A tryptophan, followed in its loop by three lysines and a tyrosine, is the most distinctive residue of this site on the target, an mRNA interferase. The binder is a nanobody, numbered sequentially along its chain rather than by an antibody scheme. Nothing here is measured: every structure and every effect on binding comes from a structure prediction model.

Target sequence: MCKRGDIYYVDFGEKAGSEQGGVRPALMVSNNKANKHSPVVTVIPLSARVWKKKYLPTHVQIPLKKSSGLNKPSMALAEQVETLDKTRLGERIGEVLDDMVMEQITVALQIQIGAYAEYN

Starting nanobody: QVQLVESGGGLVQPGGSLRLSCAASRSISGVFIVGWYRQAPGKERESVASHYSIGKTLYADSVKGRFTISRDNAKNTVYLQMNSLKPEDTAVYYCTTGNLYADEQSWGQGTQVTVSS

Backbone model:
């Protein structure tokens, strides 16, 4: 069963502009009741471009020591959150192991979806 | 464009306390995120504390209950109060602010904290 916090390879295919395309790690962010019962899941693509001077409040750093299965430190791009059919999930490669990182992901998603009026 | 200067580091015995300060060269009143990160020799930089402009505050599990982040917008200063320090807290501590609308991201030079007998 796929779980929130799992990291899978996903083929995002061809994307426009600043969207993250191709085969890359993605972080599972859908809740576990949905992950158990729904044919779809919600993921965030990961980028190896970390610790840049320019980034969004929706970007969250994932150190290697705070995860398993990643080859490089990674940054989650919560503004590029996407719903996928479960059949599009590739190999499970690991998981986020740190509660602060997952809490930062949660806040980043809330910012992206407009949950805070000062960001609308 | 925003310059950050960390201070308040030093050598301290286990169980001791330090207060780190991060002075900003410009107003931080509108900044989305202020935070403290640390990096020990041979280790990755890791988030220690984050304070969001919406009032939410997050801490790494390893420091929760011992460290407190705060900001004083009138003084353009971010603080990290570190209590009950442990040898594993030894690192260079960096302050950061996250302001995306002016292409401004800022990291200070860092301040060394060493916890040793």

At the start, the binder's framework residues Tyr37, Arg45 and Trp107 gather around that tryptophan, target Trp51. CDR2 lies along the target helix bearing Met100, Gln104 and Val107, while CDR1 and CDR3 meet the loop around target Pro57. Each design mutates the working design, meaning the best so far, and is compared with it.

## Design 1: L58D

Binder Leu58, in CDR2, rests against Met100, Glu103 and Gln104 of the target helix. Where L58D is made, the binder's predicted affinity falls steeply. The model finds no convincing pose, plausibly because aspartate strips nonpolar cover from the methionine and brings a negative charge up to the glutamate. The starting design stays in place.

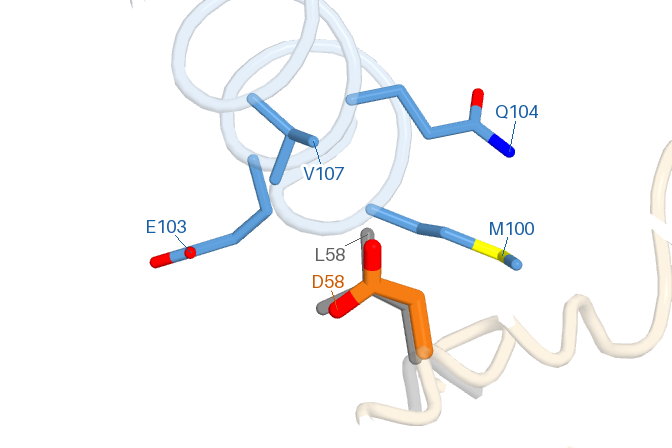
L58D laid onto the earlier design's pose, with the old side chain gray, the new one orange, and target Met100, Glu103, Gln104 and Val107 blue. Dashes in these pictures mark polar contacts in a single prediction; the discussion ignores those that don't recur across predictions.

## Design 2: F32K

Binder Phe32, in CDR1, lies against target Pro57 and Tyr119. The predicted binding outlook for F32K is negative. No reliable pose emerges, so there are no new contacts to read, though a long, positively charged side chain may fit poorly between these rings. The mutation is dropped.

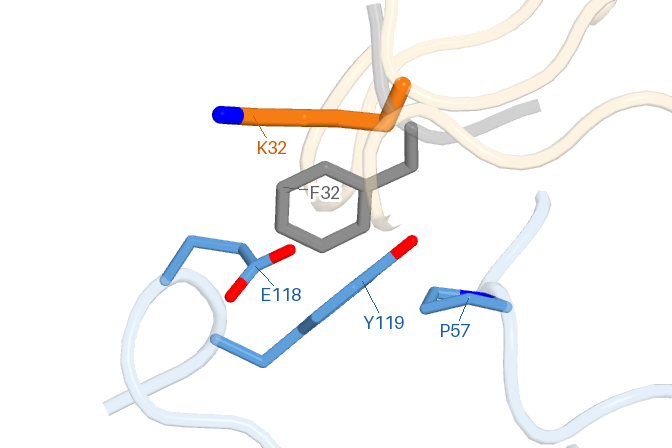
F32K with target Pro57, Glu118 and Tyr119.

## Design 3: F32D+N99K

This design replaces the same binder Phe32, next to target Pro57 and Tyr119, along with CDR3 Asn99, which has no steady contact. After F32D+N99K, predicted affinity for the target is higher, and this becomes the working design.

Asp32 keeps contact with target Tyr119, while Lys99 only grazes target Tyr55, Leu56 and Pro57. Binder Ile33 and Thr96 now press against target Tyr55, and binder Tyr37 hydrogen bonds to it. Closer seating around that tyrosine may explain the gain, but this design alone cannot credit either mutation.

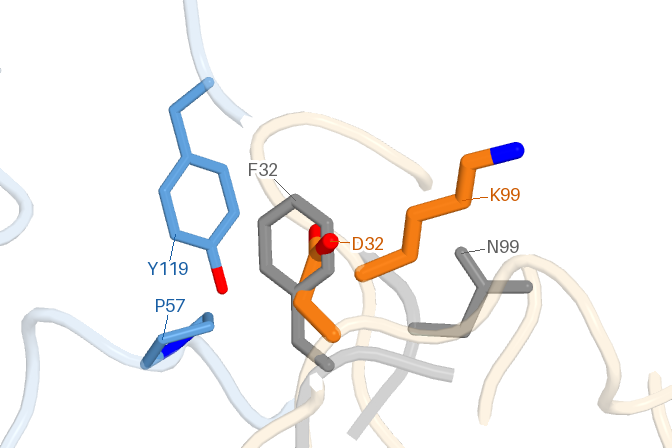
F32D+N99K with target Pro57 and Tyr119.

## Design 4: Y52R+S53D

In CDR2, binder Tyr52 covers target Val107 and Ile111, and Ser53 hydrogen bonds to target Tyr119. Per the model, binding after Y52R+S53D moves sharply downward relative to the working design. The pose becomes uncertain. Two new charges beside a hydrophobic patch are probably costly, though their shares cannot be separated. Neither is kept.

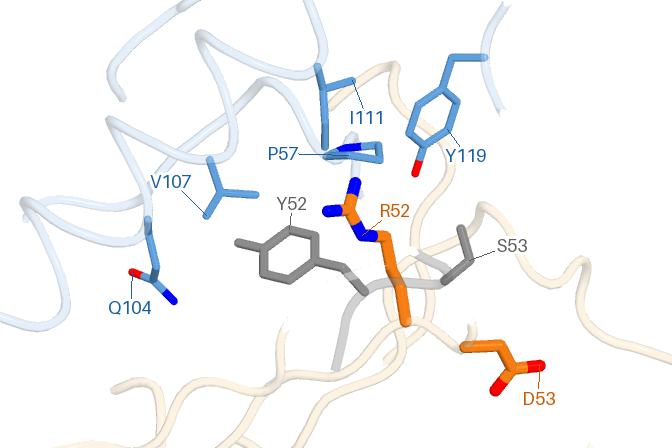
Y52R+S53D laid onto the earlier design's pose, with target Pro57, Gln104, Val107, Ile111 and Tyr119.

## Design 5: A102G

Binder Ala102, in CDR3, just brushes target Lys54. With A102G, predicted affinity climbs, and the mutation joins the working design. Glycine is equally marginal to Lys54, and binder Ser53 loses its hydrogen bond to target Tyr119, so the contacts do not explain the gain. Glycine may allow the loop a more comfortable backbone shape.

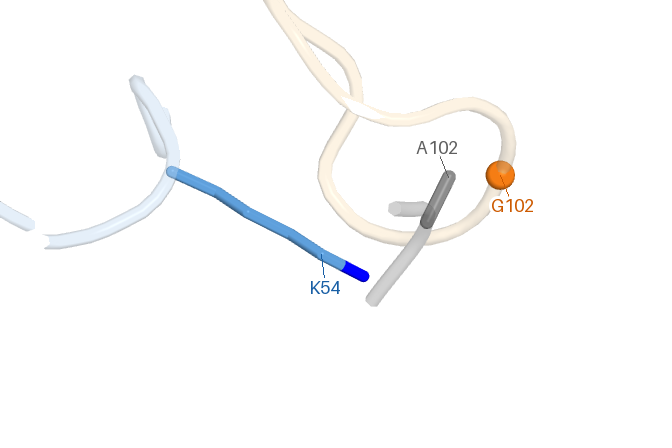
A102G with target Lys54.

## Design 6: Y52R+L100I

Binder Tyr52 sits on target Val107 and Ile111, and CDR3 Leu100 on target Pro57 and Tyr119. The predicted outlook for Y52R+L100I is strongly negative. No dependable pose is found, and the pair is discarded. Arginine on a nonpolar surface is the natural suspect, since Y52R also appears in design 4, but it is never tested alone.

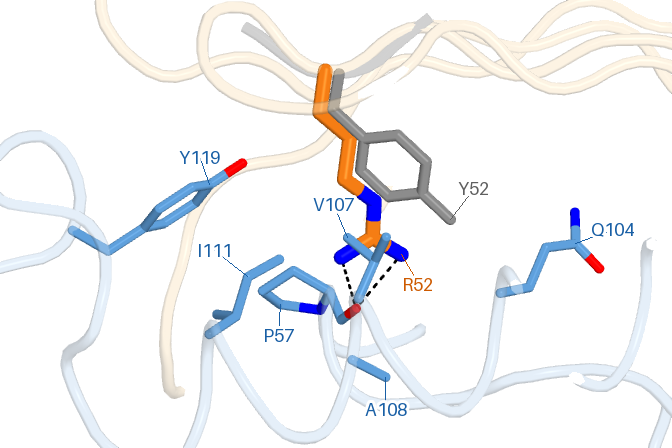
Y52R with target Pro57, Gln104, Val107, Ala108, Ile111 and Tyr119.

## Design 7: G102R

Binder Gly102 has only a glancing contact with target Lys54. After G102R, predicted affinity is lower, so glycine stays. The arginine finds no steady partner. Binder Ile54 gains target Val107, but the salt bridge from binder Glu46 to target Lys66 is lost, as is binder Thr96's contact with target Tyr55. With glycine ahead of both alanine and arginine, backbone freedom may matter here, and positive charge may also be unwelcome near the target's lysines.

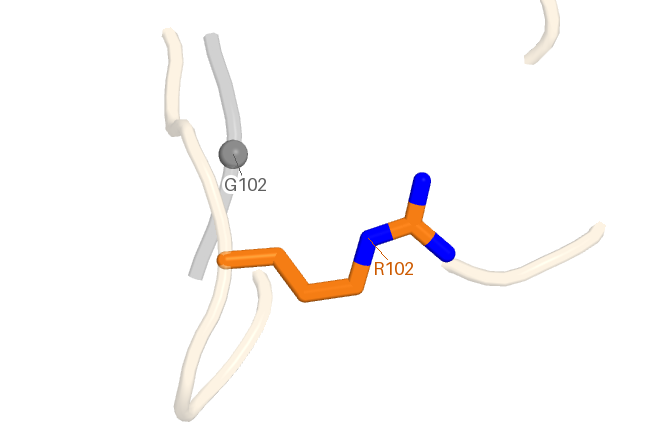
G102R, with no target residue close enough to be drawn.

## Design 8: Y52F

The ring of binder Tyr52 lies over target Val107 and Ile111. The model moves binding downward after Y52F, which is not adopted. Phenylalanine keeps both contacts and adds target Pro57, while binder Leu58 loses touch with target Met100. The missing hydroxyl has no evident hydrogen bond partner on the target, but it may help position the ring and the rest of CDR2.

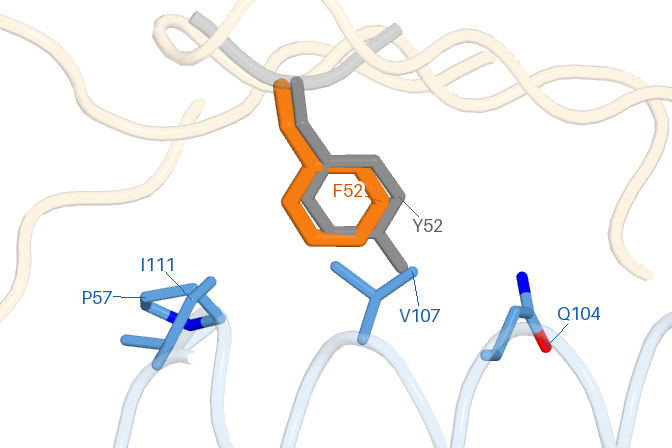
Y52F with target Pro57, Gln104, Val107 and Ile111.

## Design 9: L100P

Binder Leu100 spans target Pro57 and Tyr119. Where L100P is made, predicted affinity drops a long way, and leucine is retained. Proline still meets Pro57 but no longer reaches Tyr119, and a new backbone hydrogen bond between binder Gln105 and target Lys53 does not compensate. Proline's shorter reach and constrained backbone probably both work against CDR3 here.

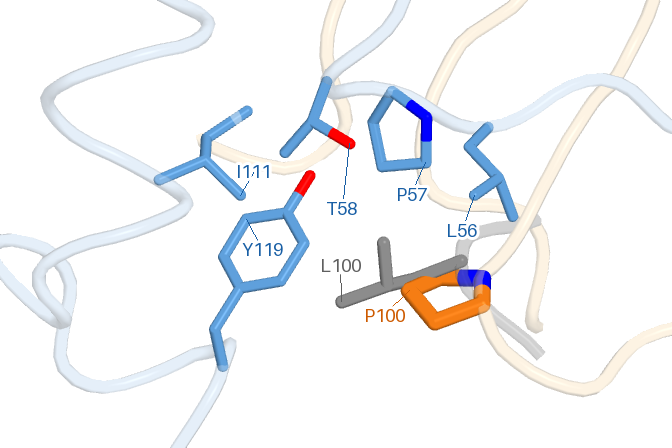
L100P with target Leu56, Pro57, Thr58, Ile111 and Tyr119.

## Design 10: I33L

Binder Ile33, in CDR1, leans on target Tyr55. For I33L, the computed binding outlook is negative, and the working design is unchanged. Leucine touches both Tyr55 and Pro57 of the target, and binder Leu100 gains target Ile111, so the contacts do not account for the decline. Isoleucine's branch near the backbone may hold the local shape better.

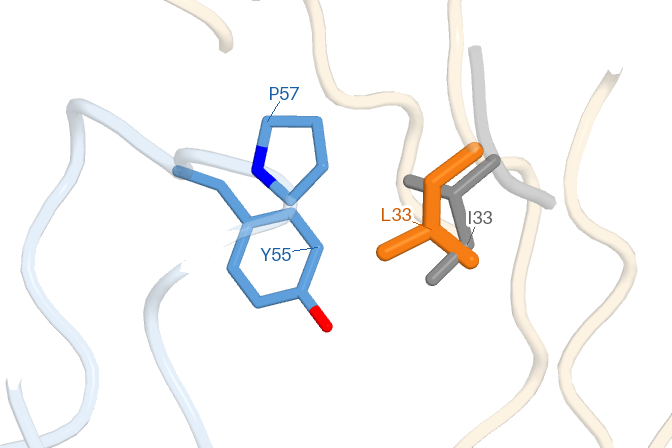
I33L with target Tyr55 and Pro57.

## Design 11: G35W

Binder Gly35, at the end of CDR1, makes no steady contact with the target. After G35W, expected affinity is lower, and the mutation is set aside. Tryptophan reaches target Tyr55, and binder Lys99 forms a backbone hydrogen bond with that residue, but binder Glu46 loses its salt bridge to target Lys66. The bulky ring may take up room that the tyrosine needs and shift the binder.

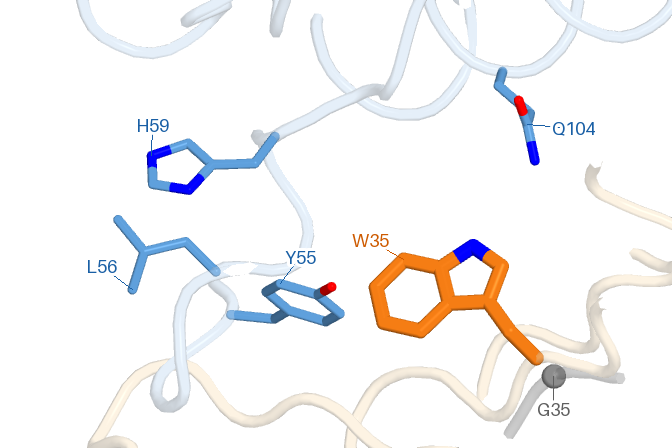
G35W with target Tyr55, Leu56, His59 and Gln104.

## Design 12: D32F

Binder Asp32 now both touches and hydrogen bonds to target Tyr119, and D32F restores the starting residue. Per the model, binding moves far downward, so aspartate stays.

Phenylalanine contacts target Pro57, Ile111 and Tyr119. Binder Ser53 regains its bond to target Tyr119, and binder Tyr101 meets target Leu56. However, binder Tyr37 and Thr96 lose their respective hydrogen bond and contact with target Tyr55, and binder Tyr52 loses target Ile111. This reversal isolates the value of Asp32 in the working design. Since lysine also fares poorly here, a short hydrogen bond acceptor seems to let the neighbors seat best.

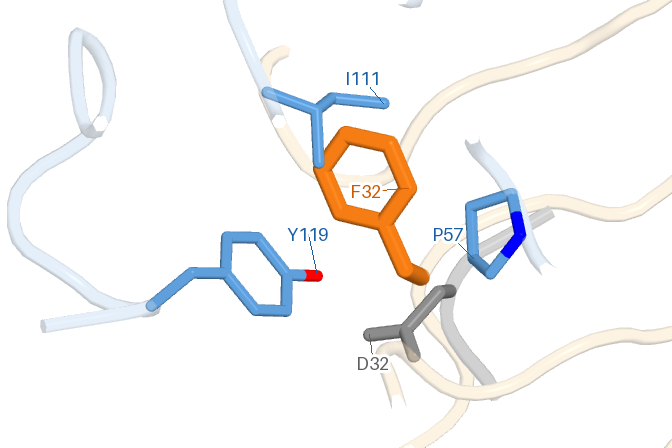
D32F with target Pro57, Ile111 and Tyr119.

## Design 13: D32F+L58I

Binder Asp32 is bonded to target Tyr119, and Leu58 rests on target Met100, Glu103 and Gln104. With D32F+L58I, predicted affinity falls steeply, and neither mutation is kept. Ile58 preserves the helix contacts, and binder Gln105 gains a backbone bond to target Lys53. Phe32 sits as in design 12, and the same links to target Tyr55 vanish, along with the salt bridge to target Lys66. D32F alone produces a large loss, so little can be concluded about L58I.

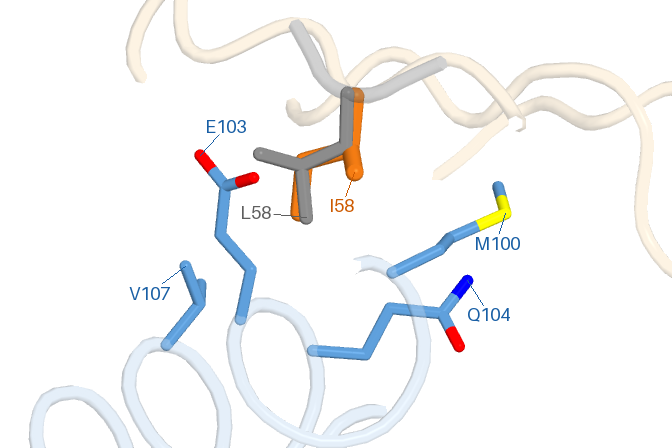
L58I with target Met100, Glu103, Gln104 and Val107.

## Design 14: L58S

Binder Leu58 again starts against target Met100, Glu103 and Gln104. The predicted outlook for L58S is strongly negative, and leucine remains. The model cannot place the binder with confidence. Serine is uncharged, so charge repulsion is unlikely to be the whole story in design 1. Both mutations remove nonpolar bulk from the helix face.

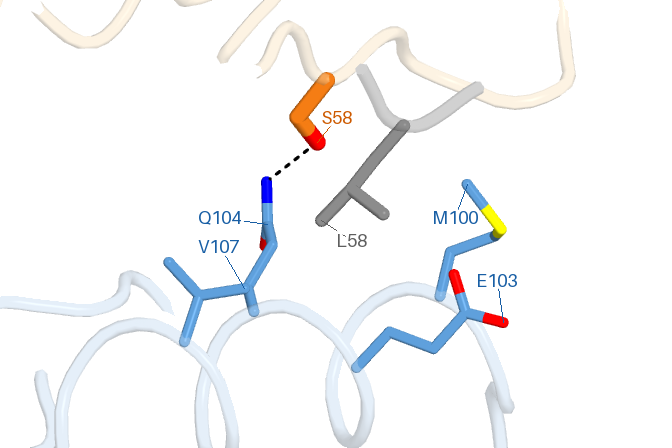
L58S with target Met100, Glu103, Gln104 and Val107.

## Design 15: S50Q+K99I

Binder Ser50, in CDR2, hydrogen bonds to target Gln104, while Lys99 skims target Tyr55, Leu56 and Pro57. After S50Q+K99I, predicted affinity is much lower, and the pair is dropped. Gln50 bonds to target Tyr55 instead and touches target Met100, and binder Ser47 also loses its bond to Gln104. Ile99 stays peripheral, and binder Gln105 picks up target Lys54. Losing both serine bonds is a plausible cause, though K99I may contribute.

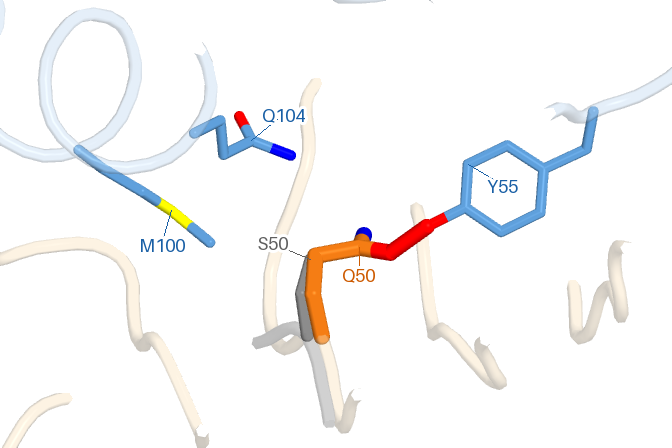
S50Q with target Tyr55, Met100 and Gln104.

## Design 16: I33S

Binder Ile33 supports the side of target Tyr55. Relative to the working design, modelled binding moves downward after I33S, so isoleucine is kept. Serine only brushes target Pro57. Binder Tyr37 loses its bond to target Tyr55 and binder Asp32 its packing against target Tyr119, although binder Ile54 gains target Val107. Taken with I33L, this suggests that both nonpolar bulk and shape matter here.

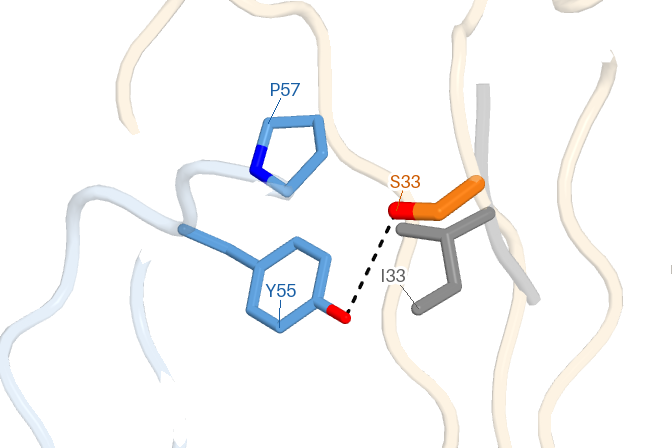
I33S with target Tyr55 and Pro57.

## Design 17: G98S+L100P

In CDR3, binder Gly98 lightly touches target Tyr55, and Leu100 lies across target Pro57 and Tyr119. Where G98S+L100P is made, predicted affinity drops sharply, and neither mutation goes forward. Ser98 settles against target Tyr55, but binder Thr96 loses that contact and Pro100 has no steady partner. L100P is already very costly alone, so the effect of G98S remains unknown.

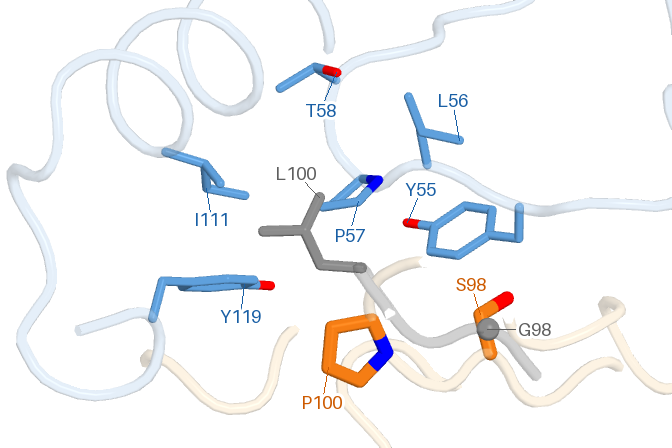
G98S+L100P with target Tyr55, Leu56, Pro57, Thr58, Ile111 and Tyr119.

## Design 18: S53Y

Binder Ser53 hydrogen bonds to target Glu118 in the working design. The computed binding outlook for S53Y is negative, and serine stays. Tyrosine lies against Glu118 without that bond. A small hydroxyl donor probably suits the carboxylate better than a bulky ring does.

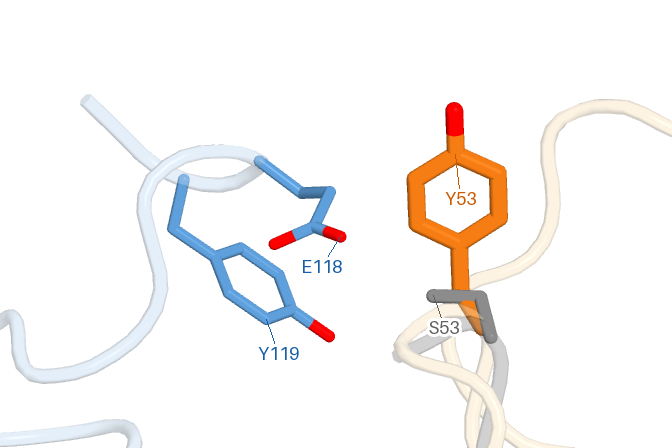
S53Y with target Glu118 and Tyr119.

## Design 19: I54V

Binder Ile54, in CDR2, contacts target Tyr116 and Glu118, with a backbone hydrogen bond to the latter. After I54V, predicted affinity is higher, and the mutation is carried forward. Valine keeps Tyr116 and trades Glu118 for Tyr119, while binder Leu100 gains target Ile111. The shorter side chain may let the loop nestle closer to the two tyrosines.

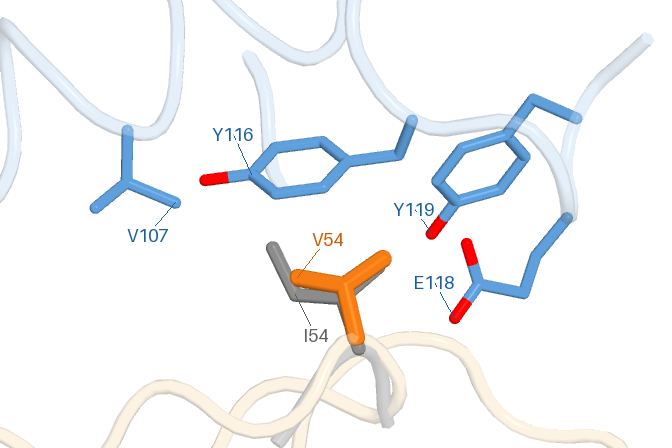
I54V with target Val107, Tyr116, Glu118 and Tyr119.

## The resulting design

Design 19 is the best overall. It carries F32D+I54V+N99K+A102G, has a confidently modelled interface, and is predicted to bind far better than the starting nanobody.

Final sequence: QVQLVESGGGLVQPGGSLRLSCAASRSISGVDIVGWYRQAPGKERESVASHYSVGKTLYADSVKGRFTISRDNAKNTVYLQMNSLKPEDTAVYYCTTGKLYGDEQSWGQGTQVTVSS

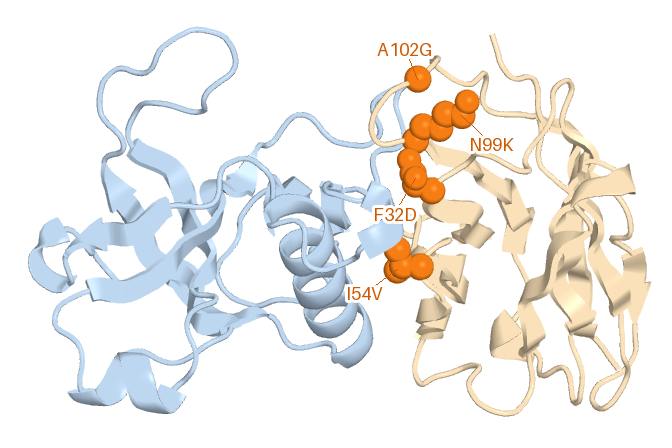
The whole final complex, with the target pale blue, the binder pale orange, and side chains that differ from the start as orange spheres.

## What this target wants

Along the target helix, the predictions favor nonpolar cover: binder Leu58 over Met100, and binder Tyr52, hydroxyl included, over Val107 and Ile111. Binder Ser47 and Ser50 supply hydrogen bonds to target Gln104. Around target Pro57 and Tyr119, the model prefers a short acceptor at binder position 32, leucine at 100 and valine at 54, with serine beside it at 53.

Target Tyr55 appears best held by binder Ile33, Tyr37 and Thr96, with position 35 left small. Glycine is favored at binder position 102, while the separate value of Lys99 is unresolved. The framework contacts around target Trp51, and binder Glu46's salt bridges to target Lys65 and Lys66, are part of the final interface but are never tested by mutation.

The predictions argue against small polar residues at binder positions 33 and 58, proline at 100, arginine at 102 and, less certainly, at 52, and lysine at 32. Aromatic bulk at 32, 35 or 53 is also disfavored. Extra contacts often accompany weaker predicted binding here, so the model favors side chains that fit while leaving their neighbors' interactions intact.